The target is a YhcH/YjgK/YiaL family protein from the Terrabacteria group.

Target sequence: MELVQYKDAVIARDIQHPALKKVVDYLKTHDVSQDEKGTHSVSDDFFYNVIEMETTDEEHRVWESHRDYYDVHVLFEGKERISYNFLSNMNLEDYVKEEDWQQMSGHSMFDIHFTPGAILLLDPNDAHKTGLKVDQAQDIRKIVFKVRL

Starting nanobody, numbered sequentially along the chain: QVQLVESGGGLVQPGGSLRLSCAASGFTSKHQPIVAQGWFRQAPGQGLEAVAAIRVVIGKTYYADSVKGRFTISRDNSKNTLYLQMNSLRAEDTAVYYCAASTEPYDWDPNGDYYWGQGTLVTVSS

A model of the two together, with the target as the first chain:
């Protein structure tokens, strides 16, 4: 995983992962903040989902990982708690190729209190549970970029 | 342009049956197809309640405990239509039933990111 601060002061040369650099470069040249809810395709290997939801309790969310695409999370409105662990520490279910989706169970190693101005890259080894409330349930608006491995 | 259109609601006596349908259209993105569809309901003065859902590819189903054994969710992939067969209906099943679709395969939580239908009223009374 890679977590960076993205504001006017974030410089692309401080980014290690090429997929994160690709998203940051895209954000510098495209204003996605007002895009409609749903999927927006940039190319066969690069797309993003605009997501509007209310954050919720742990029992209503699932642990997940992906194999075909990197996730790059950008929060535009609200606060989101994201639970994290290494994939190797989780009890895995079967991978579903058509959805690029693997569910699992386990415990959080740590939680990220995600806010606007941060960008989070998750790779296939990064187990995550998203859409969790920080303190209270609240509406969030976020974009998840998908970059093909 | 995503549309979900419910039908099949109405008035039925306790112990009766109804079949709800939801026709879906406008889902054209190959990057993020519909991965789950299902039903929520809202009784008068209550919040949304998850009823049943189905994973489109793998066919795995979810049912709320209150409807398990009485309701059956199914999908006709050739018609892009979702069904809810409701048997042994009870007065407490009276609600507006909403079809919903998700591009994410998480558990069927009413606070998630869904496309929504307009709702269809089911009334169970003598």
């Amino acid at each position: 995983m890679e977590l960076v601060q993205y504001k006017d002061a974030v410089i692309a040369r401080d980014i290690q992962h090429p997929a994160l650099k690709k998203v940051v470069d895209y954000l510098k040249t495209h204003d996605v903040s007002q895009d409609e809810k749903g999927t927006h395709s940039v190319s066969d290997d690069f797309f993003y989902n605009v997501i509007e939801m209310e954050t919720t309790d742990e029992e209503h969310r699932v642990w997940e990982s992906h194999r075909d695409y990197y996730d790059v999370h950008v929060l535009f409105e609200g606060k989101e708690r994201i639970s994290y662990n290494f994939l190797s520490n989780m009890n895995l279910e079967d991978y579903v190729k058509e959805e690029d989706w693997q569910q699992m169970s386990g415990h959080s190693m740590f939680d990220i209190h995600f806010t606007p101005g941060a960008i989070l890259l998750l790779d296939p080894n990064d187990a995550h549970k998203t859409g969790l409330k920080v303190d209270q349930a609240q509406d969030i608006r976020k974009i998840v970029f998908k970059v093909r491995l | 342009q995503v549309q979900l259109v419910e039908s099949g609601g109405g008035l039925v006596q306790p112990g009766g049956s109804l079949r709800l349908s939801c026709a879906a259209s406008g889902f054209t993105s190959k990057h993020q197809p519909i991965v789950a569809q299902g039903w929520f309901r809202q009784a008068p003065g209550q919040g949304l309640e998850a009823v049943a859902a189905i994973r489109v590819v793998i066919g795995k189903t979810y049912y709320a405990d209150s409807v398990k054994g009485r309701f059956t969710i199914s999908r006709d992939n050739s018609k892009n239509t979702l069904y809810l067969q409701m048997n042994s209906l009870r007065a407490e099943d009276t609600a507006v039933y909403y079809c919903a679709a998700s591009t994410e395969p998480y558990d069927w939580d009413p606070n998630g990111d869904y496309y929504w239908g307009q709702g269809t009223l089911v009334t169970v009374s003598s």

All structures and effects on binding described here are computed predictions, not measurements.

## Mutant 1: p.Gln32Ser/p.Tyr106Leu

In the starting binder, Gln32 of CDR1 rests against target Thr39 and Asn49, while Tyr106 of CDR3 grazes target Arg61 and Val62. The double replacement leaves predicted affinity about level, so the start remains the running best. Ser32 hydrogen-bonds to both of the glutamine's partners, and Leu106 only brushes target Arg61. The new bonds may simply offset the loss of bulk.

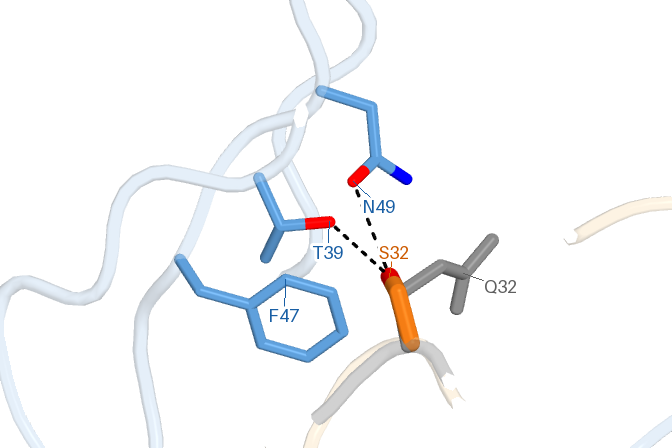
The p.Gln32Ser site, with the old side chain in gray, the new one in orange, and target Thr39, Phe47 and Asn49 in blue. Only one of the repeated predictions is pictured each time, with dashes for its possible hydrogen bonds; the text goes by what most predictions agree on, which may be fewer bonds.

## Mutant 2: p.Val57Ile

Binder Val57, in CDR2, lies against target Glu98. With isoleucine here, the target is predicted to be bound about as well as by the running best, and valine stays. Ile57 reaches target Glu99 too, but a little more hydrocarbon against these acidic residues seems to add little.

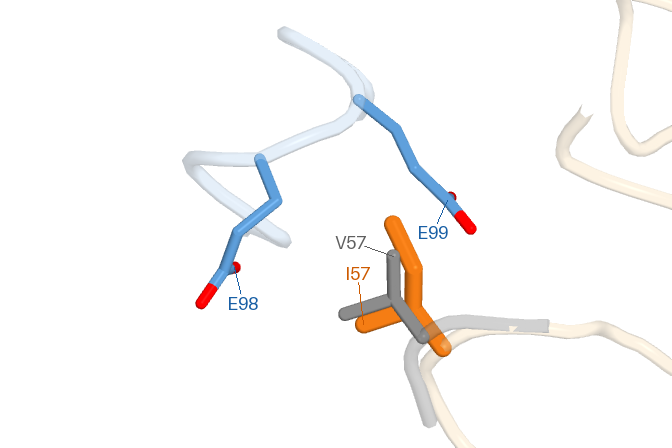
The p.Val57Ile replacement beside target Glu98 and Glu99.

## Mutant 3: p.Lys30His/p.Val57Tyr

Binder Lys30, in CDR1, has no stable partner, and Val57 again starts from its contact with target Glu98. The pair is favorable for predicted binding and becomes the running best. His30 skims target Asp44, and Tyr57 lies on Glu98. In CDR3, Glu104 gains contact with target Trp101 as Asp107 leaves target His60. Tyrosine's broad ring and polar tip may suit the glutamate surface, though neither replacement can be credited alone.

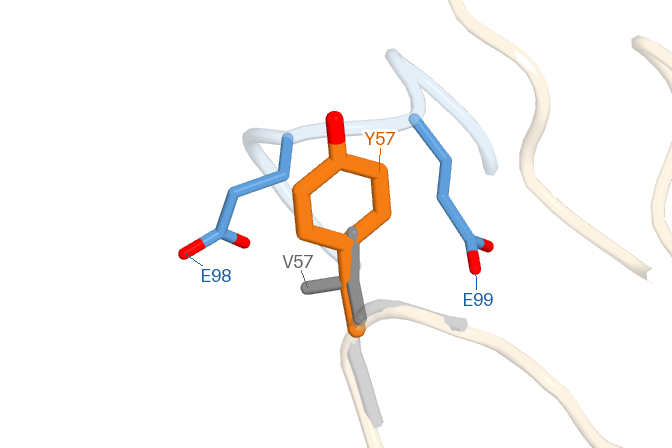
The p.Val57Tyr replacement beside target Glu98 and Glu99.

## Mutant 4: p.Ser29Asn/p.Asp113Glu

Ser29 in CDR1 touches target Thr39, while Asp113 in CDR3 forms a salt bridge with target Lys37 and sits against Ile51. This mutant's modelled affinity decreases, and it is dropped. Asn29 hydrogen-bonds to target Ser41, but binder His31 loses its own bond there. Glu113 still touches Lys37 without the salt bridge, and binder Tyr106 takes over from Glu104 on target Trp101. Glutamate keeps the charge, but its extra methylene may misplace the carboxylate.

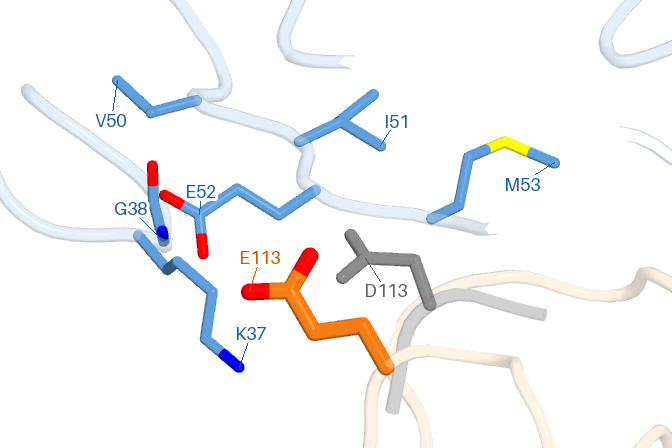
The p.Asp113Glu replacement among target Lys37, Gly38, Val50, Ile51, Glu52 and Met53.

## Mutant 5: p.Tyr114Leu

Tyr114 in CDR3 hydrogen-bonds to target Lys37 through its backbone. Leucine brings a gain in predicted affinity and is carried forward. The backbone bond persists, and binder Tyr106 settles against target Val62. The local contacts do not explain the gain, although a smaller side chain might let the loop seat more comfortably.

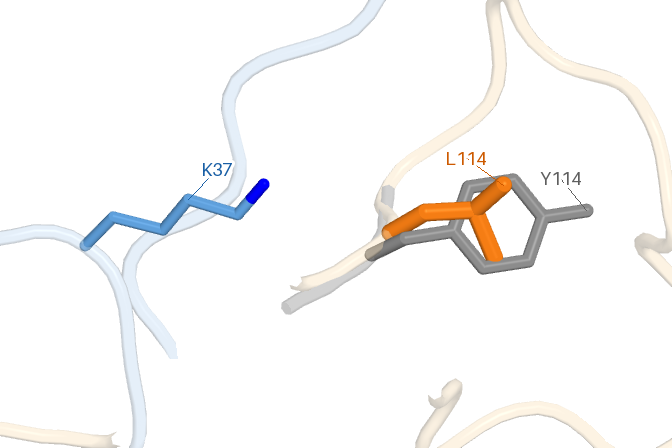
The p.Tyr114Leu replacement beside target Lys37.

## Mutant 6: p.Ser29Gln/p.Arg55Val

Binder Ser29 contacts target Thr39, and Arg55 in CDR2 is salt-bridged to target Glu99. After these replacements, the target is expected to be bound far more weakly than by the running best, so neither is kept. The mutant cannot be placed reliably on the target, leaving its contacts unknown. Valine cannot form the salt bridge, which is the likeliest cause, but the longer Gln29 may contribute.

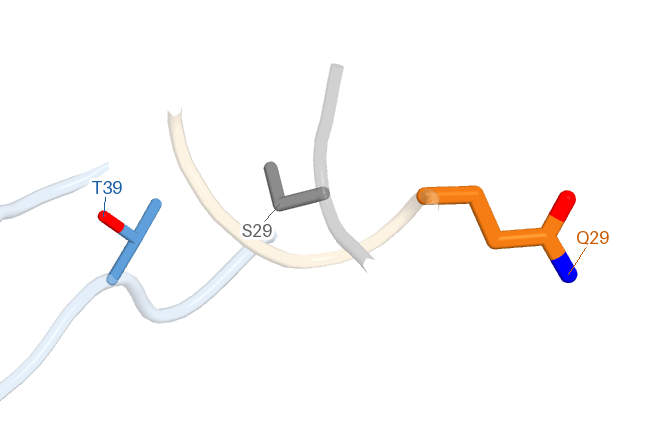
The p.Ser29Gln replacement near target Thr39, with the mutant superimposed on the earlier design's pose.

## Mutant 7: p.Tyr57Phe/p.Asn111Leu

Binder Tyr57 rests on target Glu98, while Asn111 in CDR3 lies against target Glu54 and pairs with it backbone to backbone. The combination is unfavorable for predicted binding and is set aside. Phe57 contacts target Glu98 and Glu99, and Leu111 preserves the asparagine's interactions, so the contacts show no obvious loss. Both replacements remove polar groups beside glutamates, and either could be responsible.

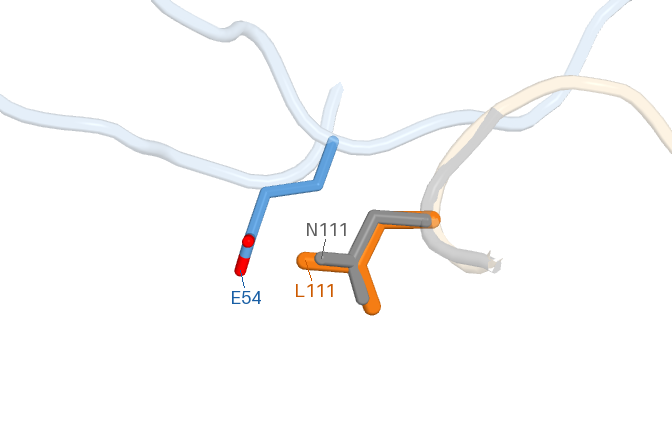
The p.Asn111Leu replacement beside target Glu54.

## Mutant 8: p.Tyr115Gln

Tyr115, at the end of CDR3, leans on target Lys37 and Gly38. Computed affinity is roughly maintained with glutamine, and the running best stands. Gln115 makes no lasting contact, while binder Arg55 nestles against target Glu99. The ring's contacts appear dispensable.

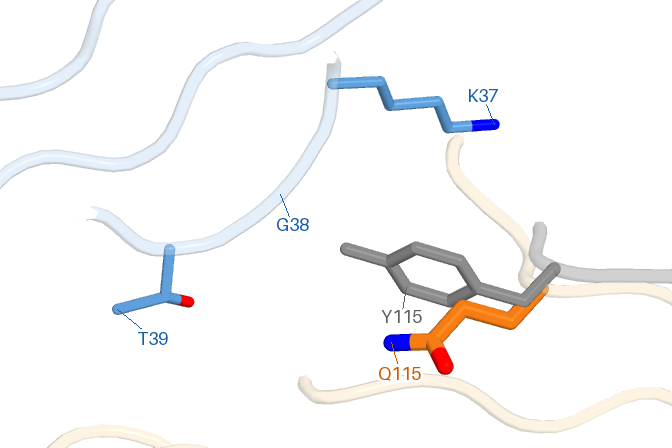
The p.Tyr115Gln replacement near target Lys37, Gly38 and Thr39.

## Mutant 9: p.Asp107Leu

In the running best, Asp107 of CDR3 forms a salt bridge with target Arg61. Replacing it with leucine yields higher predicted affinity and a new running best. Leu107 has no persistent partner, so the contacts leave the gain unexplained. Perhaps the bridge did not repay the cost of stripping water from the aspartate.

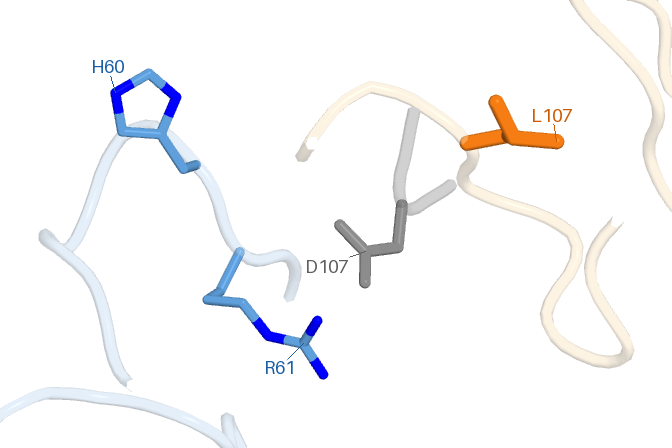
The p.Asp107Leu replacement near target His60 and Arg61.

## Mutant 10: p.Tyr106Gly

Binder Tyr106 now sits against target Val62. With its side chain removed, the target is predicted to be held about as well as before, and tyrosine stays. Gly106 lightly touches target Val62, Trp101 and Gln103, while binder Leu107 moves onto target His60 and Val62, possibly compensating for the ring. Elsewhere, binder Arg55 adds contact with target Glu99, and Asn111 loses a hydrogen bond to target Glu54.

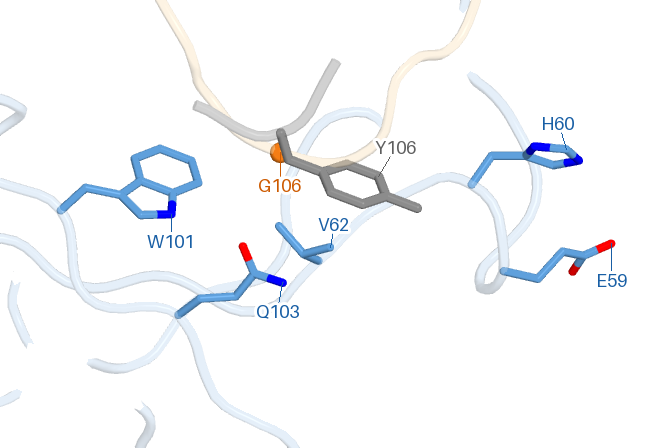
The p.Tyr106Gly replacement among target Glu59, His60, Val62, Trp101 and Gln103.

## Mutant 11: p.Pro33Arg/p.Val35Ile

In CDR1, Pro33 has no regular partner and Val35 abuts target Glu99. Together the replacements favor binding in the prediction, and both are kept. Arg33 hydrogen-bonds to the backbone of target Glu98, while Ile35 and binder Arg55 press on Glu99. The loop's other contacts shift as well. Ser29 leaves target Thr39 to bond with Ser41, and His31 eases off target Ser41 and switches its bond from the backbone of Ser43 to that of Asp44. A positive charge near the acidic patch plausibly helps, but so might the removal of proline or the larger Ile35.

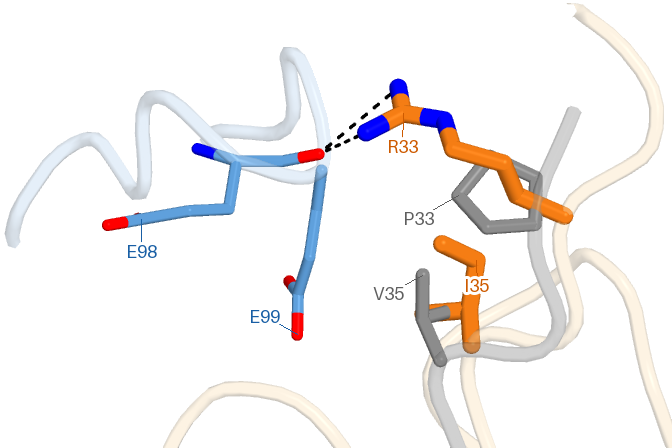
The p.Pro33Arg/p.Val35Ile replacements beside target Glu98 and Glu99.

## Mutant 12: p.Tyr57Lys

Binder Tyr57 by now covers both target Glu98 and Glu99. The lysine mutant's predicted affinity falls, so tyrosine is retained. Lys57 touches only Glu98 and forms no salt bridge. Binder Glu104 also leaves target Trp101, although Tyr106 and Tyr115 pick up target Arg61 and Lys37, respectively. The ring's surface seems to matter more here than a complementary charge.

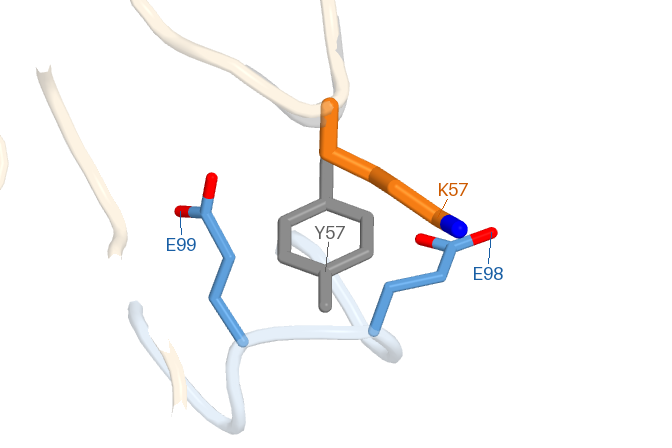
The p.Tyr57Lys replacement beside target Glu98 and Glu99.

## Mutant 13: p.Ile58Val

Ile58 in CDR2 makes a hydrophobic contact with target Val96. Valine gives near parity in predicted affinity, leaving the running best unchanged. Val58 still reaches Val96, and binder Asn111 gains a hydrogen bond to target Glu54. Either branched side chain appears large enough.

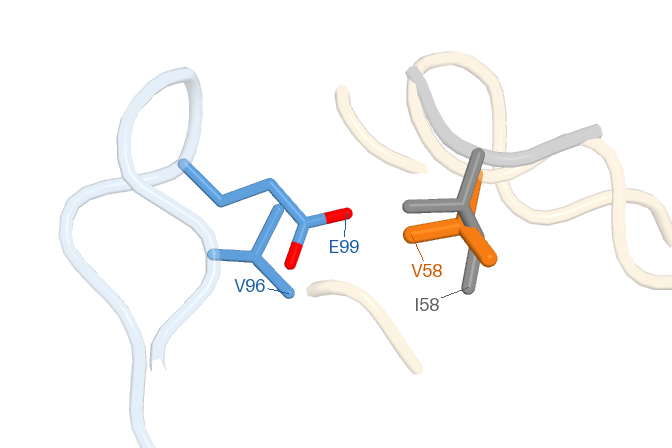
The p.Ile58Val replacement near target Val96 and Glu99.

## Mutant 14: p.Ile35Lys

Binder Ile35 lies against target Glu99. Following the change to lysine, the target is expected to be bound about equally well, and isoleucine remains. Lys35 keeps the contact and hydrogen-bonds to the Glu99 backbone, without pairing with its carboxylate. In CDR3, Asp109 meets target His60 and Asn111 bonds to target Glu54, but Glu104 loses its salt bridge to target Arg61. These changes may cancel.

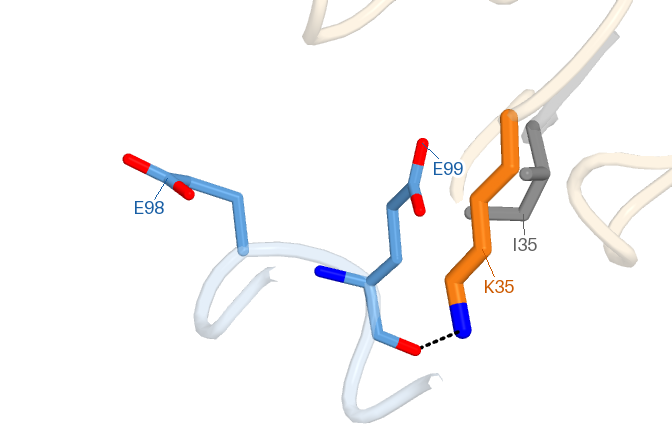
The p.Ile35Lys replacement beside target Glu98 and Glu99.

## Mutant 15: p.Gln32His/p.Gly112Phe

Binder Gln32 rests on target Thr39, and Gly112 in CDR3 just reaches target Glu52 and Met53. The pair is unfavorable for modelled binding and is discarded. His32 keeps the Thr39 contact, Phe112 lies across target Met53 and Arg61, and binder Asp109 meets target His60. However, binder Glu104 loses its bridge to Arg61, and Arg55 sits less closely on target Glu99. The new phenyl ring may disturb Arg61, though His32 could share the blame.

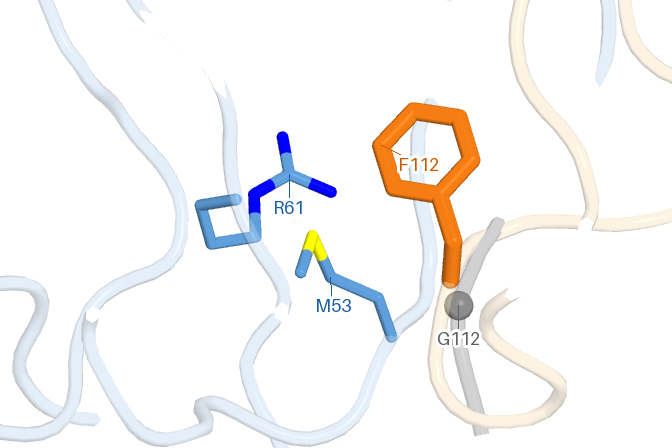
The p.Gly112Phe replacement beside target Met53 and Arg61.

## What the target wants

The overall best is mutant 11, which carries p.Lys30His/p.Pro33Arg/p.Val35Ile/p.Val57Tyr/p.Asp107Leu/p.Tyr114Leu. It is predicted to bind far better than the start, with a confidently modelled interface.

Final sequence: QVQLVESGGGLVQPGGSLRLSCAASGFTSHHQRIIAQGWFRQAPGQGLEAVAAIRVYIGKTYYADSVKGRFTISRDNSKNTLYLQMNSLRAEDTAVYYCAASTEPYLWDPNGDLYWGQGTLVTVSS

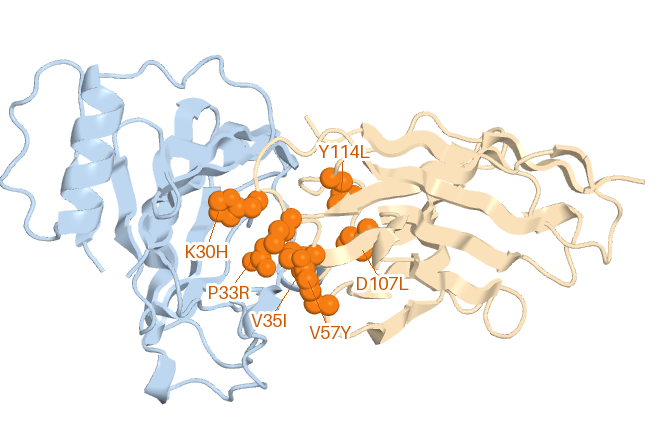
The final complex, with the target in pale blue, the binder in pale orange, and side chains that differ from the start as orange spheres.

Around target Glu98 and Glu99, the predictions favor a mix of positive charge and close packing. Binder Arg55 supplies the salt bridge, Arg33 a hydrogen bond to the backbone, and Tyr57 a ring with a polar tip. Position 35 accepts isoleucine or lysine, and position 58 takes isoleucine or valine against target Val96. Charge alone is not enough, since lysine is worse than tyrosine at 57.

Along target Thr39 to Phe47, the favored design uses polar CDR1 residues, with Ser29 and His31 bonding to target Ser41, His30 against Asp44 and Gln32 against Thr39. In CDR3, Glu104 and Asp113 pair with target Arg61 and Lys37, although Glu104 also lies near the like charge of target Glu64. Binder Glu104 and Pro105 cover target Trp101, while Asn111 and Leu114 bond through their backbones. Leucine is preferred to the original residues at 107 and 114, and the rings at 106 and 115 each appear optional.

The predictions also counsel against losing binder Arg55, enlarging Ser29, lengthening Asp113, removing the polar groups at 57 and 111, or combining histidine at 32 with phenylalanine at 112. Each of these warnings comes from a double mutant, so the individual culprits remain uncertain.